The starting design was a 92-residue helical minibinder that lay with its third and fourth helices against a PPPDE domain-containing protein from Daphnia pulex. All structures and binding outcomes described here were computed, and none was measured.

Target sequence: MSRSNAGAAYTYKLYFYAEVDSPNGREYSMRNEEILVKLGTLTDTSEKIEEVSYYTNPLNNLQLYKGAVKPTGLENLWGIAHHAYIVFKTQSWWWSIEKNDAGITIQRSKKIEFVRDKYRRTRRPESFTTGIGCEKSKIIHNRTVKQLVEFIQRKRFVDELYDVFLKNCQNFADKIYDDFF

Starting binder sequence: GLEKELKKELKKILKKGLSIEEQVEEFFKFTQRLGEELKVKFFDSEEKFREFVREAFRGYEIILKQTGDEQEAFNFLYEIILIYYKQMKKLN

The predicted pose of the binder on its target:
């Protein structure tokens, strides 16, 4: 599920699910200036990040260039047809981070399927012929959760209004994967 | 509603034998009228929206040539634009 609740405007908030698969798991929300302090209280931000992967899921039954390199000159179409998100592993947890038309969401779980295959406990959309795809991944040696959180706060991604063409889910995922990792 | 109006207009444009640039212009004007009627701002930049629409009609042509299936090509065109409209409607 890459989209916010129906009818909700962009919130300018980061949402955090400390253990998203827990039936008693709590949701936290925070403005950009609160991110480092609140996540520092809620998590061990000294944890080292060991691996990062870039995932996509289709938003409908479109079959535009499945399994092929994203075509030149159709980037806007590809970015609209797919949701992009980041999954990373720390010593103790699997995490996902993504941006949509409601805000930014970080999910954490002991089990990868609850962050890779689901969004807020709901299975991510798939089509008849296309499912969740890992586009790329790499091993990480020199990054911590604290550094990621500082990067997000410094760049103020939360404060960038979601835009279908520019400041969208793919733009955010690209910046996390390429500019931070 | 929005879905029926969109389908009707896309079929109308596709039947006219227009160049892609003519299709883009006709669809741009339709989107402006629809936005005024629904009180929705469907685009901030005319240039970016025209670029998206051009890609959508080009994508229709690509799928039609690859598959020979006009319905599949139309479903692609309709669905990608509907996704865009729904996202813009939600942001407004």
């Amino acid at each position: 599920m890459s989209r916010s609740n129906a009818g909700a405007a962009y919130t300018y908030k980061l949402y955090f699910y400390a253990e998203v698969d827990s039936p008693n798991g709590r949701e936290y929300s925070m403005r950009n200036e609160e991110i480092l302090v609140k996540l520092g209280t809620l998590t061990d931000t000294s944890e080292k990040i060991e691996e990062v992967s870039y995932y996509t899921n289709p938003l409908n039954n479109l079959q535009l260039y499945k399994g092929a390199v994203k075509p030149t000159g159709l980037e806007n179409l590809w970015g609209i047809a797919h949701h992009a998100y980041i999954v990373f592993k720390t010593q103790s947890w699997w995490w996902s981070i993504e941006k949509n038309d409601a805000g930014i969401t970080i999910q954490r779980s002991k089990k990868i399927e609850f962050v890779r295959d689901k969004y807020r406990r709901t299975r991510r959309p798939e089509s008849f012929t296309t499912g969740i795809g890992c586009e790329k991944s790499k091993i990480i040696h020199n990054r911590t959760v604290k550094q990621l959180v500082e990067f997000i706060q410094r760049k103020r991604f939360v404060d960038e209004l979601y835009d279908v063409f520019l400041k969208n889910c793919q733009n955010f995922a690209d910046k996390i994967y390429d500019d931070f990792f | 509603g929005l879905e029926k109006e969109l389908k009707k207009e896309l079929k109308k444009i596709l039947k006219k034998g227009l160049s892609i640039e003519e299709q883009v212009e006709e669809f741009f004007k339709f989107t402006q009228r629809l936005g005024e009627e629904l009180k929705v701002k469907f685009f901030d930049s005319e240039e970016k929206f025209r670029e998206f629409v051009r890609e959508a009609f080009r994508g229709y042509e690509i799928i039609l040539k690859q598959t020979g299936d006009e319905q599949e090509a139309f479903n692609f065109l309709y669905e990608i634009i509907l996704i865009y409209y729904k996202q813009m409607k939600k942001l407004n």

On binder helix 3, F52 rested against target L77, I80 and F165, while E55 hydrogen-bonded to target N76 and the backbone there. On helix 4, F76, I80 and I83 covered a hydrophobic patch including target L62, L64, L77 and I80. Further along, binder Y84, Q87 and M88 gathered around target V164, and binder K90 formed a salt bridge with target D101. Every replacement below was made in the binder, on the best design so far, which I call the baseline.

The first mutant combined K48G, F49H and R58Y, and predicted binding was weaker. K48 had leaned on target F165, while F49 grazed the same ring and R58 grazed target G73 and L74. The mutant could not be placed reliably on the target. Glycine removes a side chain and tends to loosen a helix, so it is a plausible cause, although its effect was not isolated.

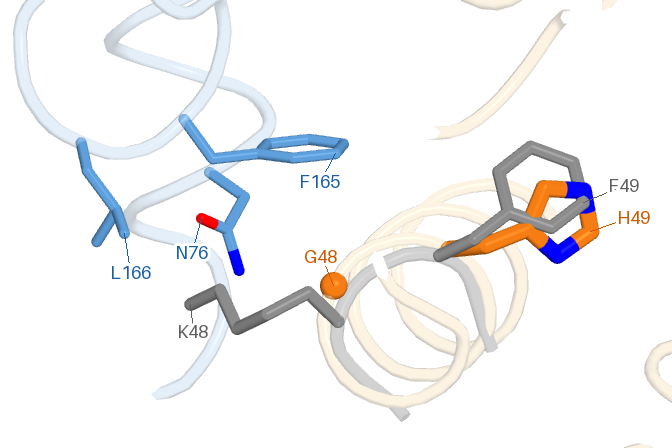
K48G and F49H, overlaid on the earlier pose near target N76, F165 and L166, with old side chains gray, new ones orange and target residues blue. Each close-up shows one of several predicted models, with close polar atoms joined by dashes; the description keeps to bonds found in a majority of the models.

E51N with E72M was predicted to be tolerated, with no real change, so the baseline stayed. E51 had only brushed target N76, E72 had no consistent partner, and neither new side chain found one. Elsewhere, binder E79 settled against target L62 without evident benefit.

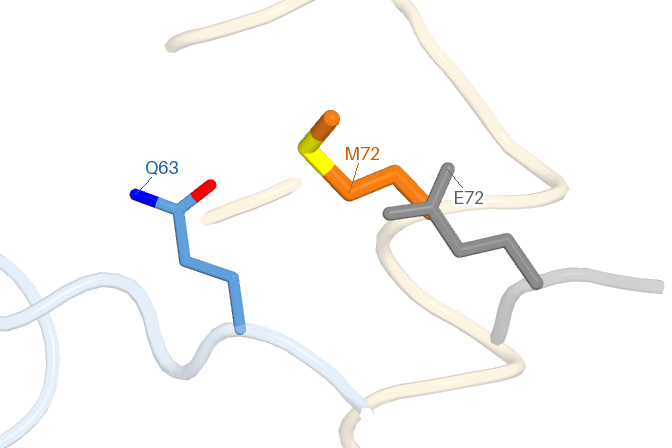
E72M, shown with target Q63.

A56F, E79M and Q87R together gave a predicted loss. A56 had been just within reach of target L77, E79 had skimmed target L62, and Q87 had lain against target V164. No dependable complex emerged for the mutant. A phenyl ring in place of a methyl group might crowd the interface, but the contacts could not settle the cause.

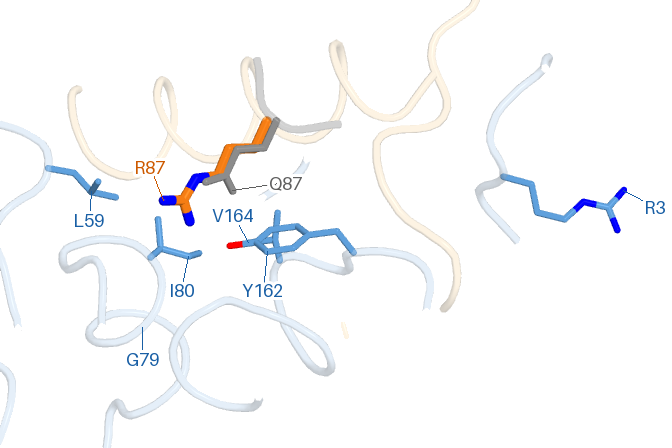
Q87R among target L59, I80, Y162 and V164.

The combination of E51Y, E72Y and E79P was predicted to be damaging. The three glutamates had made little or no contact, yet the mutant's position on the target became uncertain. Proline lacks the backbone NH that a helix needs, so E79P may have distorted helix 4 next to its contact residues.

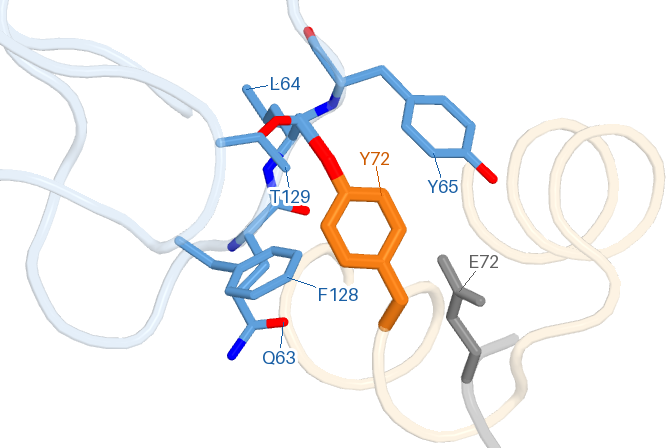
E72Y, with target Q63, L64, Y65, F128 and T129.

G59L, I63V and F76Q produced a large predicted gain, and all three entered the baseline. Where glycine had offered no steady contact, binder L59 now reached target L64 and L77, and V63 lightly touched target L64. Q76 gave up the phenylalanine's contact with target L77, but stayed against target L62 and L64 and added a hydrogen bond to the latter's backbone. My reading is that leucine took over some of the hydrophobic coverage while glutamine satisfied an exposed backbone group, though the credit belongs to the set.

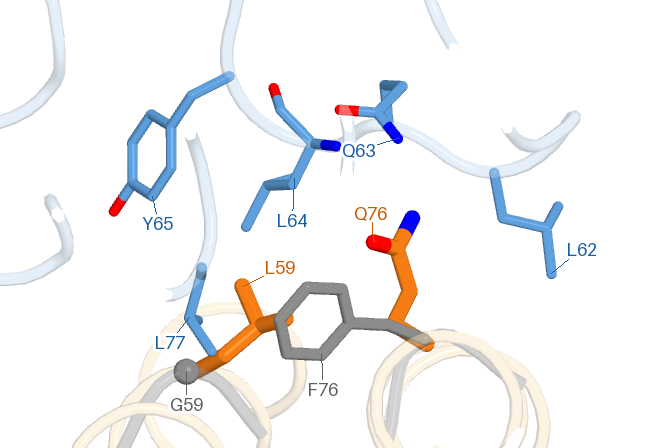
F76Q and G59L beside target L62, Q63, L64, Y65 and L77.

With E55K and Y84L, predicted binding was much weaker. E55 had hydrogen-bonded to the backbone of target N76 and L77, and Y84 had touched target I80, V164 and F165. The mutant had no trustworthy placement. Backbone NH groups at the start of a helix suit an acceptor, which lysine cannot supply, and leucine has less reach than tyrosine, so either change could have mattered.

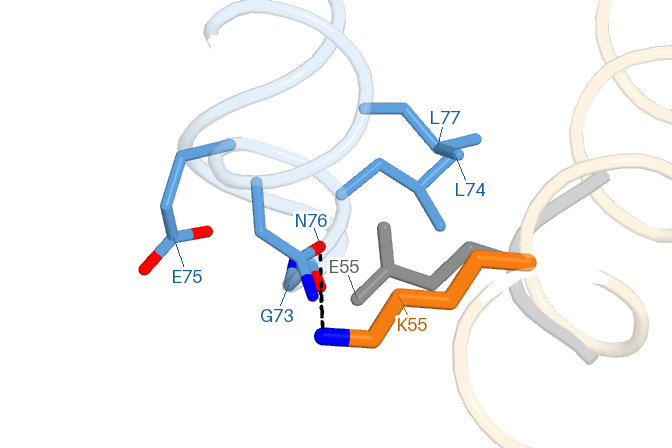
E55K beside the target stretch from G73 to L77.

Pairing E51Y with K90R led to a predicted loss. Y51 moved onto target N76, while binder K48 lost the hydrogen bond it made to that residue in the baseline. R90 kept the salt bridge to target D101 but not the lysine's close packing. A new contact between binder I62 and target A68 apparently did not make up the difference.

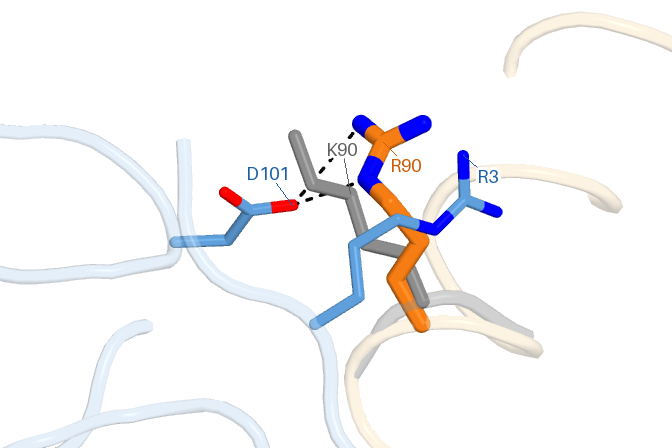
K90R, with target R3 and D101.

D44L plus E55Q was predicted to be damaging. L44 lay against target D163, removing a close approach of two negative charges. Q55 kept the glutamate's packing partners and bonded to the backbone of target E75, N76 and L77, but lacked its additional hydrogen bond to target N76. Binder K48 also lost its bond to that asparagine and picked up target L166. Those lost bonds may have outweighed the relief of repulsion in this pose.

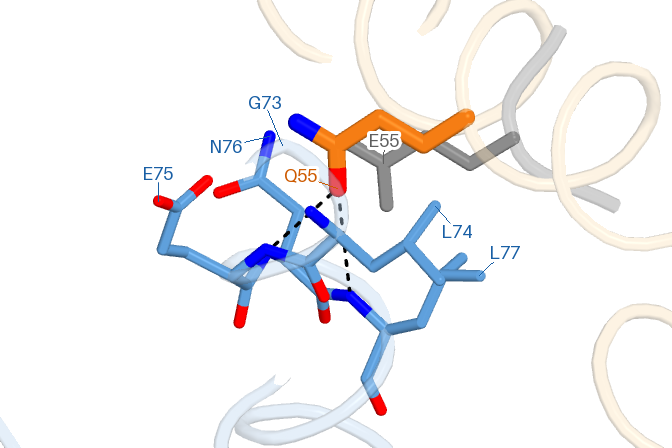
E55Q alongside target G73, L74, E75, N76 and L77.

Predicted binding was weaker for E55N with Q87L. The shorter N55 still hydrogen-bonded to target N76 and touched target L74 and L77, but its backbone bonds were gone, suggesting that it lacked the reach. L87 firmed up a previously faint contact with target V164. Binder K48 again traded its bond to target N76 for contact with target L166.

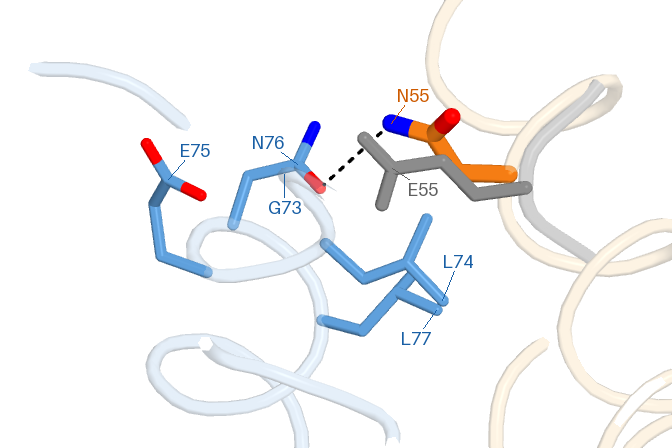
E55N near target L74, N76 and L77.

L59I and E79K brought a large predicted loss. In the baseline, binder L59 had rested on target L64 and L77, and E79 on target L62, whereas the mutant found no convincing arrangement. Isoleucine branches closer to the backbone and may fit poorly between those leucines, but the charge reversal could equally have been responsible.

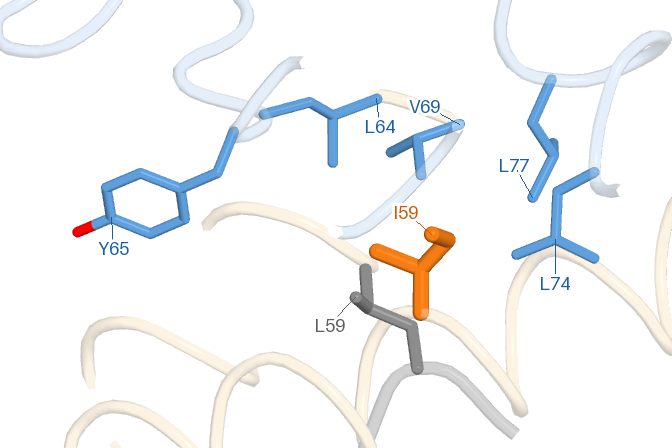
L59I amid target L64, Y65, V69, L74 and L77.

The mutant carrying Q76F, Q87K and N92Q had weaker predicted binding. The restored phenylalanine touched target L62 and L64 but could not make glutamine's backbone hydrogen bond. K87 bonded to the backbone of target I80 and lay against target V164, while position 92 only brushed the target's N-terminal segment before and after. The result fitted a useful role for the Q76 bond without proving it.

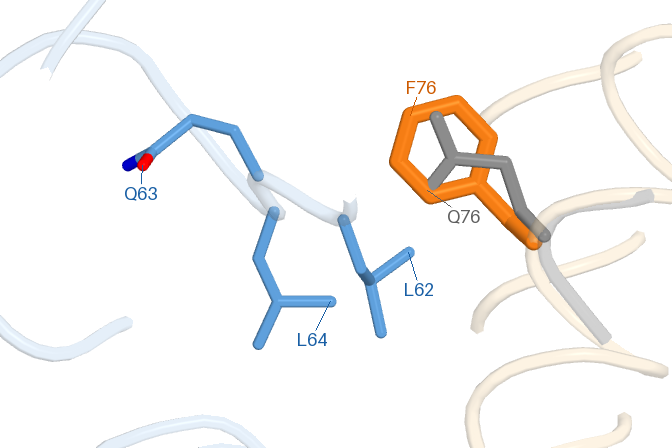
Q76F next to target L62, Q63 and L64.

F42L with K48S was predicted to be advantageous, and the pair was carried forward. Position 42 had no lasting target contact with either side chain. K48 had engaged target N76 and F165, whereas S48 hydrogen-bonded to target D163 and touched target L166. The binder also shifted, bringing its E51 and E55 onto target F165 and its R58 onto target L74. Binder D44 and E55 were no longer close to the like charges of target D163 and E75, though E55 gave up hydrogen bonding. The smaller serine may have allowed this reseating.

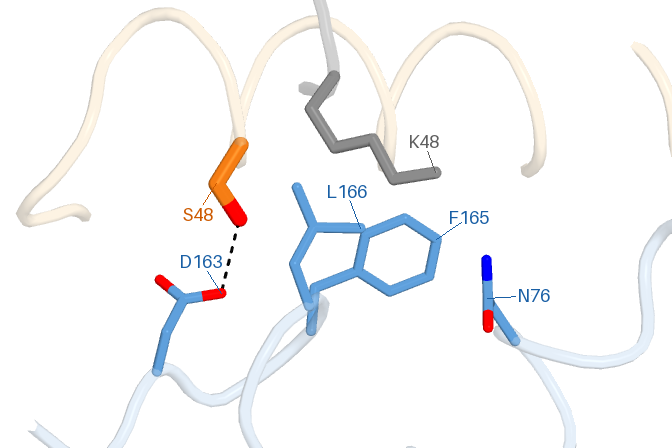
K48S, with target N76, D163, F165 and L166.

E55Q and I62E made predicted binding much stronger, and this mutant became the baseline. Neither position changed partners: Q55 stayed on target L74, L77 and F165, and E62 on target A68 and T72. The new contacts appeared elsewhere, with binder Q66 bonding to the backbone of target G67 and binder I80 reaching target L64. E55Q had earlier been part of a predicted loss, but in the shifted pose it had no hydrogen bonds to forfeit, and a neutral amide may have suited its hydrophobic neighbors better. Its share could not be separated from that of I62E.

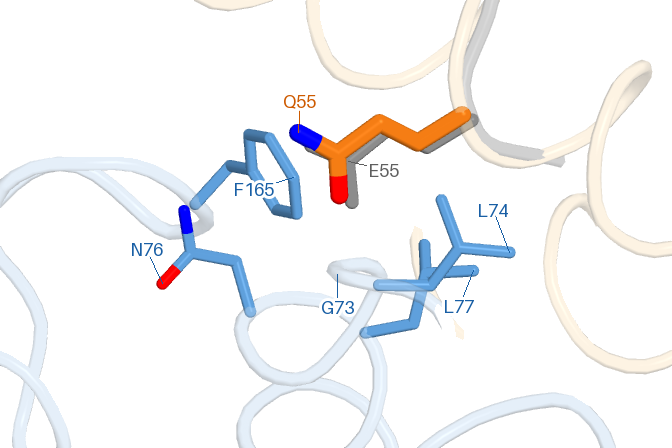
E55Q among target L74, N76, L77 and F165.

T31L together with F52Y was predicted to be severely damaging. T31 had sat on helix 2 without a steady target partner, while F52 had nestled among target L77, I80 and F165. No reliable binding mode was found. Burying a tyrosine hydroxyl in that nonpolar cluster would probably be costly, although T31L might also have disturbed the binder's fold.

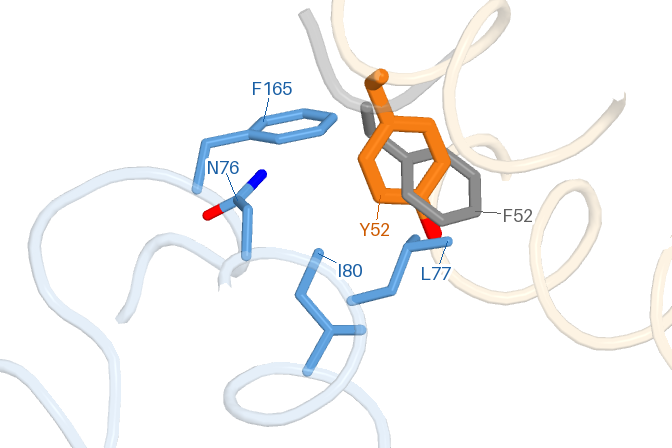
F52Y beside target N76, L77, I80 and F165.

F52Y with Q87R gave a large predicted loss. Besides altering the same aromatic contact, it replaced a glutamine that had bonded to the backbone of target I80 and touched target V164. The placement was again uncertain. Two large losses sharing F52Y pointed toward the hydroxyl, though it was never tested alone.

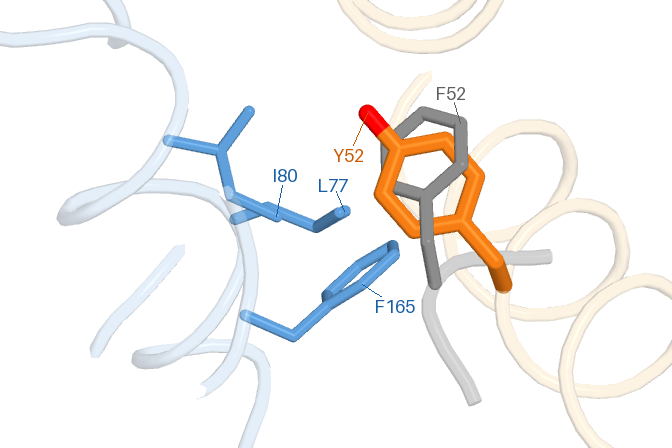
F52Y, shown with target L77, I80 and F165.

For E62I, Q87R and L91A, predicted binding was far weaker. I62 kept target T72 but lost target A68, and A91 no longer reached target D101. R87 retained the glutamine's contacts and added a bond to the backbone of target G79, while binder Y84 gained target I80. However, the bond from binder Q66 to target G67 disappeared, as did the contact of binder I80 with target L64. Both had arrived in the mutant that introduced E62, hinting that this glutamate supported them indirectly.

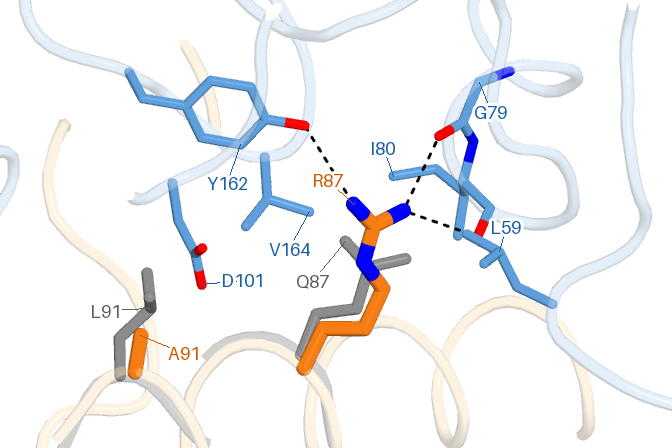
Q87R and L91A near target G79, I80, D101 and V164.

The best design overall carried F42L, K48S, E55Q, G59L, I62E, I63V and F76Q. Its predicted binding was much stronger than that of the starting design, and its interface was modelled with confidence.

Final binder sequence: GLEKELKKELKKILKKGLSIEEQVEEFFKFTQRLGEELKVKLFDSEESFREFVRQAFRLYEEVLKQTGDEQEAFNQLYEIILIYYKQMKKLN

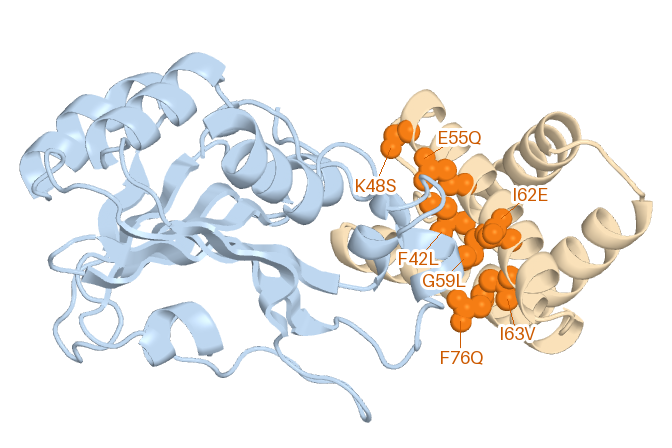
The whole final complex, with the target pale blue, the binder pale orange and side chains that differ from the start as orange spheres.

Against this target, the predictions favored a hydrophobic center: phenylalanine at binder position 52 against target L77, I80 and F165, leucine at 59 against target L64 and L77, and isoleucines at 80 and 83 over target L62 and I80. Binder Y84 and M88 covered target V164, while binder V63 and T67 met target Y65. Around that center they favored neutral hydrogen-bonding groups, with glutamines at 66, 76 and 87 reaching the target backbone and serine at 48 reaching target D163. Glutamine at 55 and glutamate at 62 were favored as a pair once the pose had shifted.

The things to avoid are less certain, since every mutant carried several replacements. The predictions disfavored designs with tyrosine at 52, isoleucine at 59, lysine or asparagine at 55, arginine, lysine or leucine at 87, or a new glycine or proline in the contacting helices.